# Fitting a minibinder to the loops of a tyrosine phosphatase

The site on this protein-tyrosine-phosphatase from Actinomycetes posed a mixed chemical problem. It consisted mostly of loops, where aromatic rings lay among acidic side chains and polar backbone groups. A binder had to cover the rings while compensating for any polar groups it cut off from water.

Target sequence: MAVVGELHVSFVCTGNICRSPMAEKIFAMHLSRAGLADRVRVSSAGTGAWHVGDDADTRTTATLRKYGYTTGHIAAALGADHRDADLLIALDTSHERELARLGVPSDRRRLLRSFHPAADGPDVPDPYYGDTADFELVRDQIEAAMPGLLDWVRDALGLPAQPPDPLLDRRI

Starting minibinder, 74 residues: MSERQLREMVEDMEEAAAHVDESAASPEEREFIARFLRKARENIGGVTDEEVERAIRYFEKHYKDPNFKPPIFA

Predicted structure:
């Protein structure tokens, strides 16, 4: 895997099989479409090690395929490489709390939904015990955060802002 | 979450209970989890999201079997 030189962004959820792998793949596609894939390394990890070595949940993979994102993920536990990322993005408040407990400074950790100003709550709920609609909601909530996250990336790289994205106004 | 989804999660928590080191838990934590599981069995509609989150953290904190992969940690 080529290490891209300027920024590392890492998504964090509990098991690294449902939410954070989906976020990783969605963000990677947005970076590619923005011409930023060579400047930003993306990873994801779980706060626990229970699923290390497992593929992503088959429903996460199915959702990714349905919307044309890249697939292929092996679950990892949060390690030093992830903790040293320029930005760690927590899928929910429990994940952010765990990052704080591990000593990640507040200026390097953010809730995913903080990048979506119109979000109706702080968390992307765990879809594991849900149905297809719950995985679709996770996808939609991640997508709604992408314009704000890309703005953050552009600012960190010293690049000009992009025109406003209508997804920033969705209340989901 | 629906009551069906919550019921499935609670069943997985009850299975996970065999893999928790209860001696490491404080009396407050043990009292909470006992009340939570009893409430879930008797009145699942009254279980709040906050209680579910706290129960998950109890299992995450005190889980002692690295080779069992309970789905509650997804």
């Amino acid at each position: 895997m080529a290490v891209v030189g300027e920024l590392h962004v890492s998504f964090v959820c509990t098991g690294n099989i449902c939410r954070s792998p989906m976020a990783e793949k969605i963000f990677a596609m947005h970076l590619s479409r923005a011409g930023l894939a060579d400047r930003v390394r993306v990873s994801s990890a779980g706060t626990g090690a229970w699923h290390v070595g497992d593929d992503a949940d088959t429903r996460t993979t199915a959702t990714l395929r349905k919307y044309g994102y890249t697939t292929g993920h092996i679950a990892a536990a949060l390690g030093a490489d992830h903790r040293d990322a320029d930005l760690l993005i927590a899928l929910d408040t429990s994940h952010e709390r765990e990052l704080a407990r591990l000593g990640v400074p507040s200026d390097r950790r953010r809730l995913l939904r903080s990048f979506h100003p119109a979000a109706d709550g702080p968390d992307v709920p765990d879809p594991y015990y849900g149905d297809t609609a719950d995985f679709e909601l996770v996808r939609d909530q991640i997508e709604a955060a992408m314009p704000g996250l890309l703005d953050w990336v552009r600012d960190a790289l010293g690049l000009p802002a992009q025109p406003p994205d209508p997804l920033l106004d969705r209340r989901i | 979450m629906s009551e069906r989804q919550l019921r499935e999660m609670v069943e997985d928590m009850e299975e996970a209970a065999a893999h928790v080191d209860e001696s490491a838990a404080s009396p407050e934590e043990r009292e909470f989890i006992a009340r939570f599981l009893r409430k879930a069995r008797e009145n699942i509609g009254g279980v709040t999201d906050e209680e579910v989150e706290r129960a998950i953290r109890y299992f995450e904190k005190h889980y002692k079997d690295p080779n069992f992969k309970p789905p509650i940690f997804a």

All structures and outcomes here were computed, and none was tested experimentally.

In the starting model, the binder's first helix lay against target Y129. Its third helix and the following loop met target W50, and its tail reached target G15, I17 and Y128. Each mutant was built on the current lead, initially this design, and compared with it.

## Q5L

Under Q5L, predicted binding was worse. Binder Q5, in the first helix, had rested against target Y129 and G130, but the leucine mutant could not be placed reliably. Leucine often suits an aromatic neighbour, so this spot may have favored a polar tip. The edit was dropped.

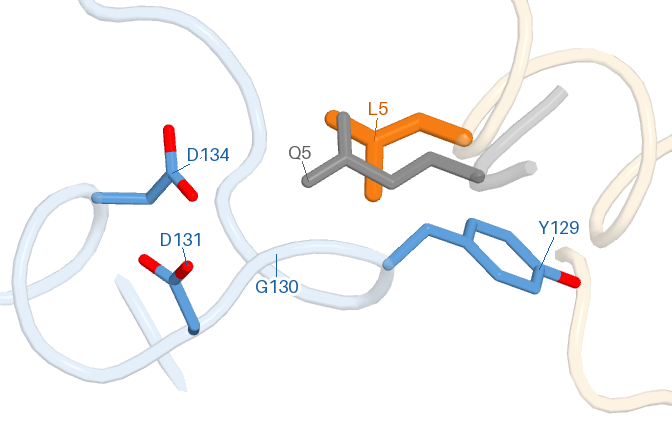
Q5L near target Y129 and G130, with the old side chain gray, the new one orange and target residues blue. Throughout, dashed lines are the polar contacts of just the one model drawn; some don't hold up in repeat predictions, and the text doesn't count them.

## F73Y/A74D

For F73Y/A74D, the computed strength of binding shrank. Both tail residues had formed backbone hydrogen bonds with target G15, while F73 leaned on target W50 and A74 on I17 and Y128. The mutant's position was uncertain. A new hydroxyl or charge could have been costly against these surfaces, but neither was tried alone. Both edits were discarded.

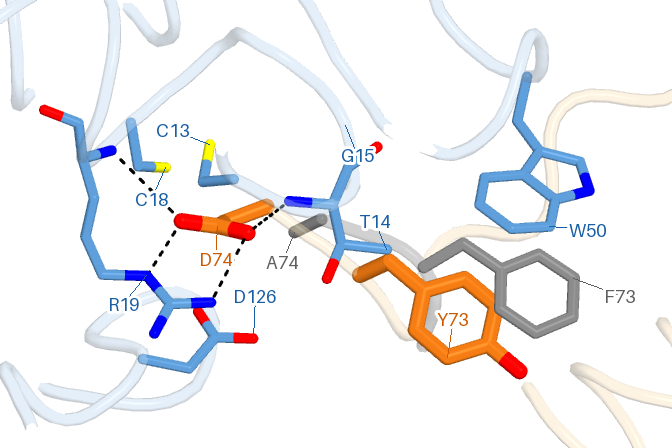
F73Y/A74D near target G15, C18, R19 and W50.

## K69I/F73I

Predicted affinity went down with K69I/F73I. Binder K69, in the loop, had touched target W50 and formed a salt bridge with D54, which isoleucine cannot do. At 73, a side chain branched close to the backbone replaced the ring beside W50. No dependable complex emerged to separate these effects, and the starting design stayed.

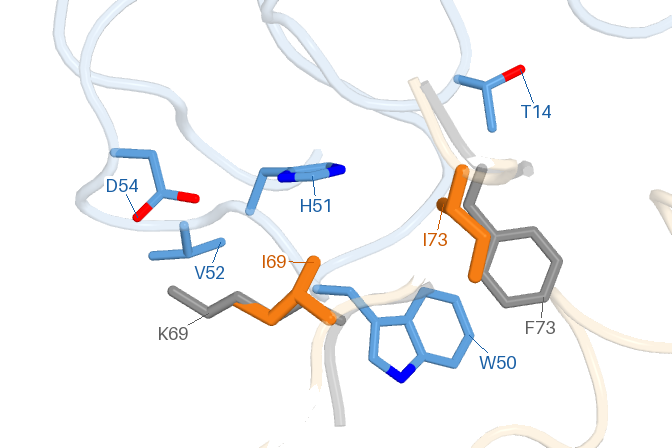
K69I/F73I near target W50, H51 and D54.

## E53P/F73D

The E53P/F73D binder was expected to hold the target less tightly than the current lead. Binder E53 had made no lasting contact, but proline could have disturbed the third helix around it. Aspartate at 73 put a charge where a ring had met target W50. Either could explain the poorly defined docking, and neither was kept.

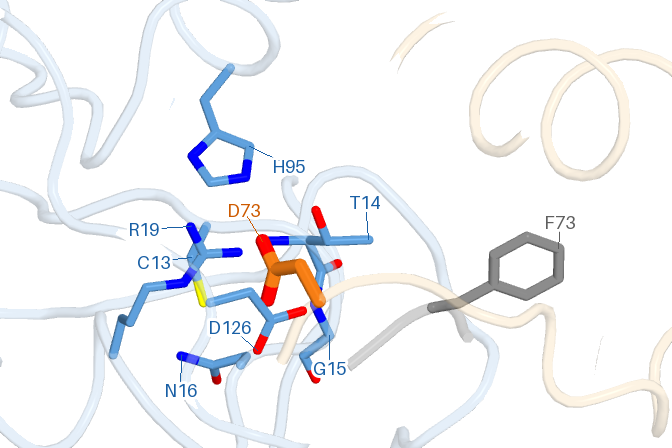
F73D near target T14, G15 and R19, with the mutant laid onto the earlier design's pose.

## R57W

Under R57W, modelled binding was essentially unaffected. Binder R57, in the third helix, had sat near the like charge of target R97. Tryptophan removed that pairing but found no steady partner, suggesting that any repulsion mattered little. Arginine was retained.

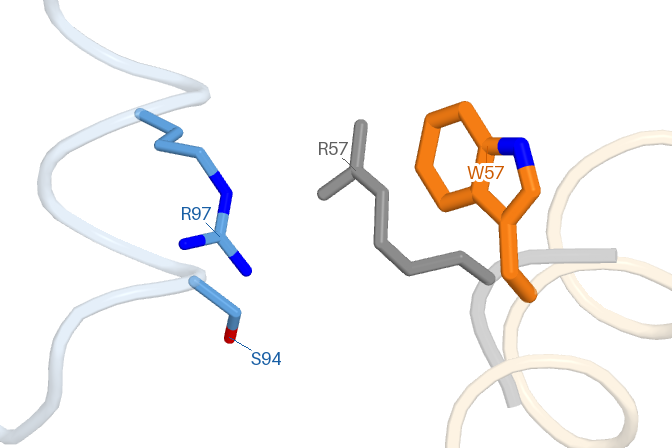
R57W near target S94 and R97.

## I56K/F73L

For I56K/F73L, the predicted strength of binding grew. In the third helix, binder I56 had lacked a stable contact, and K56 only grazed target D126. L73 kept the packing against target W50, but its backbone now hydrogen-bonded to H51 instead of G15.

The neighbouring loop also adjusted. Binder P70 gained packing on target W50 and a backbone hydrogen bond to H51, while binder K69 left W50. A smaller nonpolar residue at 73 may have let the loop settle differently, although the lysine's share was not isolated. This mutant became the current lead.

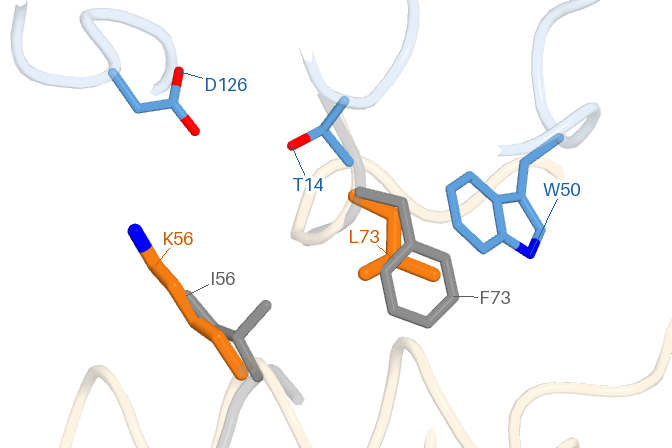
I56K/F73L near target T14, W50 and D126.

## K69Y

K69Y lowered the computed affinity. In the current lead, binder K69 lay along target H51 and D54 and paired with the latter's charge. Tyrosine offered a larger surface but no positive charge, and its placement was unresolved. This single edit suggested that the salt bridge mattered, and lysine stayed.

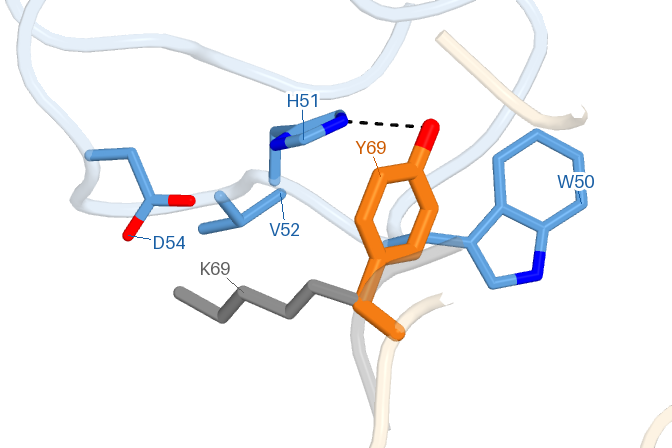
K69Y near target H51, V52 and D54.

## L73E

With L73E, the binder was predicted to bind far less tightly than the current lead. Binder L73 had covered part of target W50 and hydrogen-bonded to H51 through its backbone. Glutamate gave no trustworthy arrangement, plausibly because a carboxylate is costly to strip of water against an indole ring. Leucine was kept.

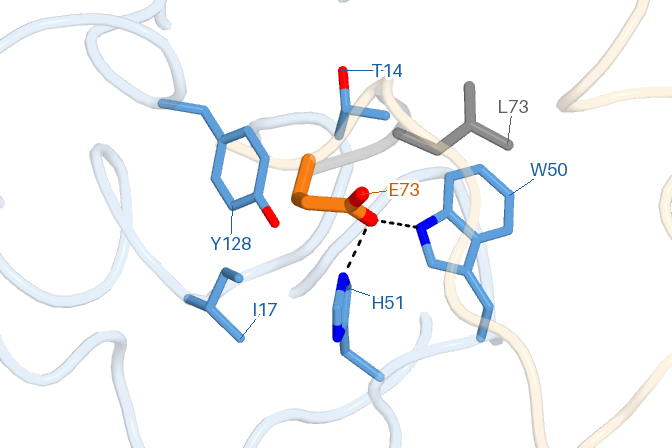
L73E near target T14, W50 and H51.

## D12M/K69Q

Under D12M/K69Q, predicted binding was much worse. Binder D12, in the first helix, had both touched and hydrogen-bonded to target Y129, a bond that methionine would replace poorly. Glutamine at 69 removed the charge facing target D54. With polar contacts altered on two patches and no clear binding geometry, the loss could not be apportioned. Both edits were set aside.

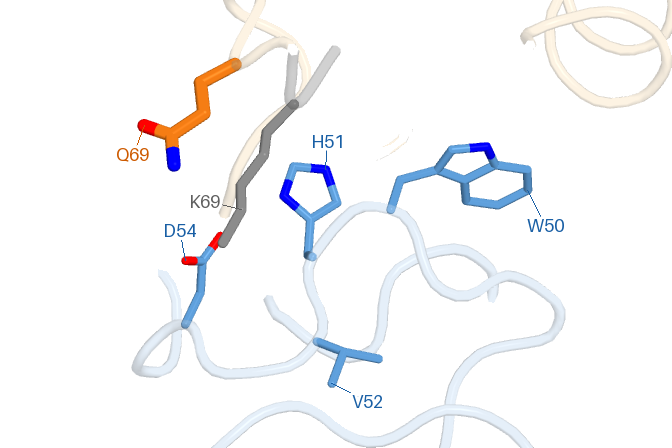
K69Q near target H51 and D54, with the mutant superimposed on the earlier design's pose.

## E60D/P70E

For E60D/P70E, the modelled strength of binding fell steeply. Binder E60, in the third helix, had only brushed target T14 and W50, whereas P70 sat against W50 and made a backbone hydrogen bond to H51. Replacing proline with a flexible acid looked like the greater disruption, but the edits were not separated and the docking was uncertain. Neither was carried forward.

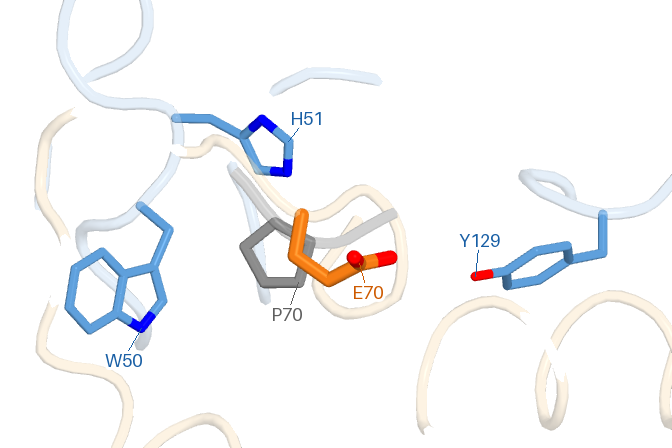
P70E near target W50, H51 and Y129.

## Y63R

Predicted affinity dropped sharply with Y63R. Binder Y63, in the loop after the third helix, had rested on target W50. Arginine can stack on tryptophan, yet no convincing complex formed in the model. A long, charged side chain apparently suited this position poorly, and the edit was rejected.

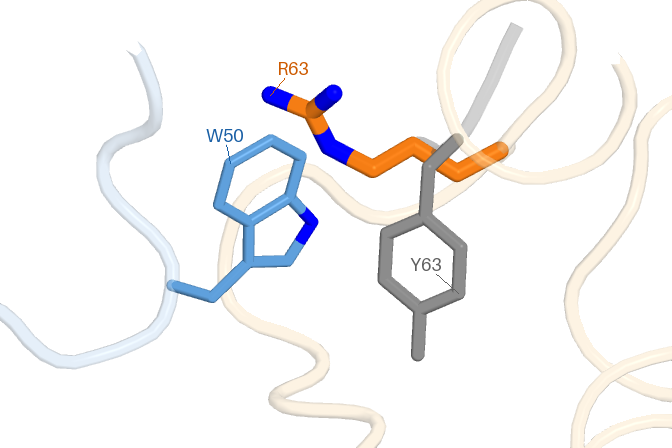
Y63R beside target W50.

## Q5Y/E8M

The Q5Y/E8M binder was expected to grip the target much more weakly than the current lead. Binder Q5 and E8 had both lain against target Y129 from the first helix. Their more hydrophobic replacements left the binder without a well-defined position. As with Q5L, added hydrophobicity did not help here, though either edit could have caused the loss. Both were dropped.

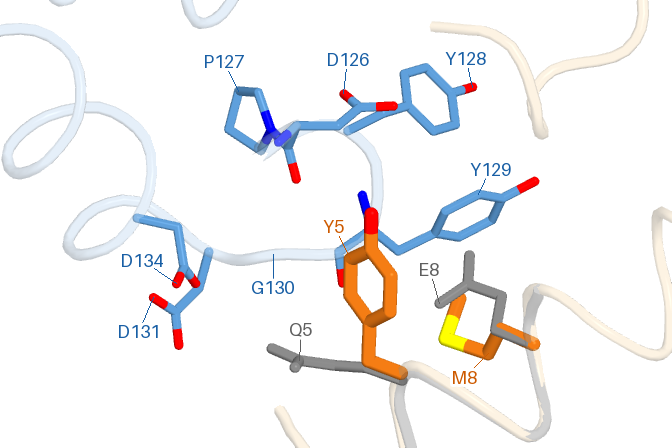
Q5Y/E8M near target Y128, Y129 and G130, with the mutant overlaid on the earlier design's pose.

## Y63L

Under Y63L, predicted binding was far better. The binder tyrosine's packing on target W50 gave way to a hydrogen bond from the L63 backbone to that residue. Binder L73 also gained contact with target T14, while binder I72 lost its backbone hydrogen bond to target Y129.

These changes did not fully explain so large a gain. Considered alongside Y63R, they suggested that a compact nonpolar side chain helped the loop fit around W50. The mutant became the current lead.

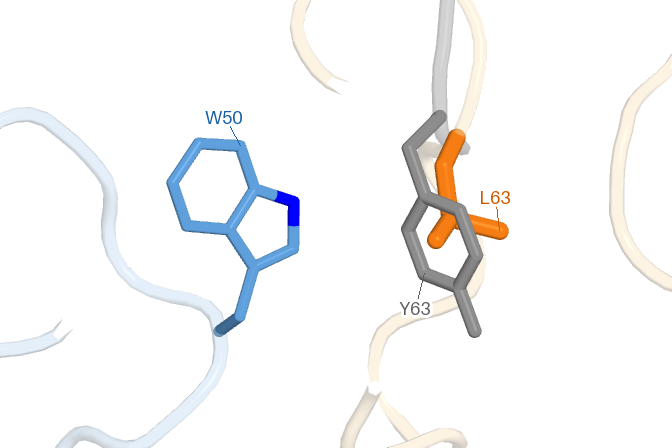
Y63L beside target W50.

## I72F/A74V

For I72F/A74V, the computed strength of binding declined. Binder F72 kept the packing on target Y129 and restored the backbone hydrogen bond to it. V74 preserved alanine's contacts with target G15, I17 and Y128 and also reached C18 and H51. The added contacts did not explain the decline. Bulkier residues may have strained the tail, and both edits were discarded.

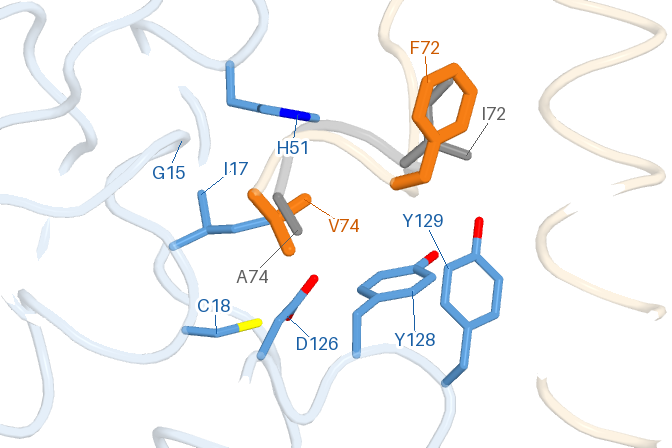
I72F/A74V near target G15, I17, C18, H51, Y128 and Y129.

## F68Y/K69R

Predicted affinity went up with F68Y/K69R. Binder Y68, like the phenylalanine before it, only skimmed target W50. R69 retained lysine's packing on target H51 and D54 and the salt bridge, and added hydrogen bonds to the backbone of W50 and V52. Elsewhere, binder R57 no longer sat near target R97.

Arginine's broad guanidinium group can serve an acid and backbone carbonyls together, making it the likelier contributor, although it was not tried alone. Both edits were kept.

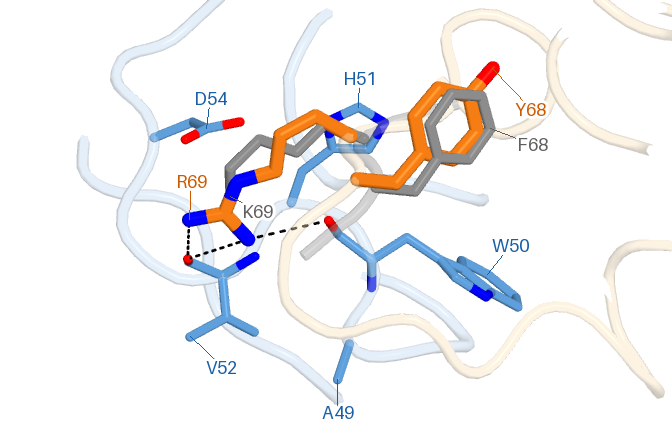
F68Y/K69R near target W50, H51, V52 and D54.

## The resulting design

The best design carried I56K/Y63L/F68Y/K69R/F73L. It was predicted to bind far better than the start, with a confidently modelled interface.

Final sequence: MSERQLREMVEDMEEAAAHVDESAASPEEREFIARFLRKARENIGGVTDEEVERAKRYFEKHLKDPNYRPPILA

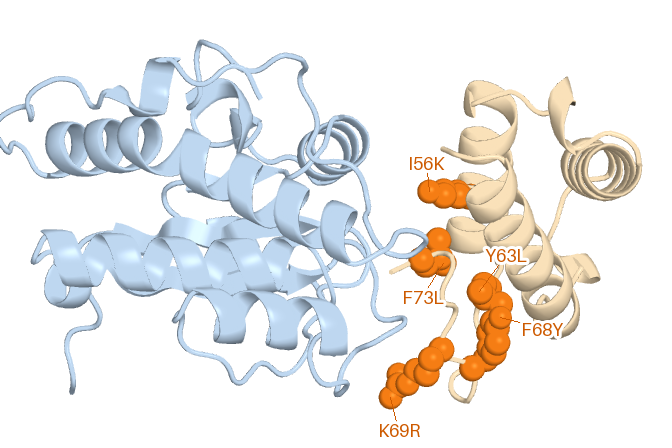
The final complex, with the target pale blue, the binder pale orange and side chains that differ from the start shown as orange spheres.

## What the target wanted from a binder

The predictions favored a fitted loop along target W50 to D54. Binder position 69 did best with a positive charge facing D54, with arginine also reaching the target backbone. Binder P70 and L73 covered W50 and hydrogen-bonded to H51 through their backbones, while E60 added packing on W50. Leucine at 63 gave the clearest gain from a single edit, despite making no steady contact in the final model.

On the other patch, the predictions favored keeping binder Q5, E8, M9 and D12 against target Y129, a largely polar set that included a hydrogen bond from D12. Binder P71 and the small A74 met target Y128, with A74 also touching I17 and bonding to the G15 backbone.

The changes to avoid, on these predictions, were charged replacements at 63 or 73, loss of the charge at 69 and leucine at 5. Mutants with an acid at 70 or 74, more hydrophobic residues at 8 or 12, or extra bulk at 72 and 74 also fared worse, though that evidence came only from paired edits.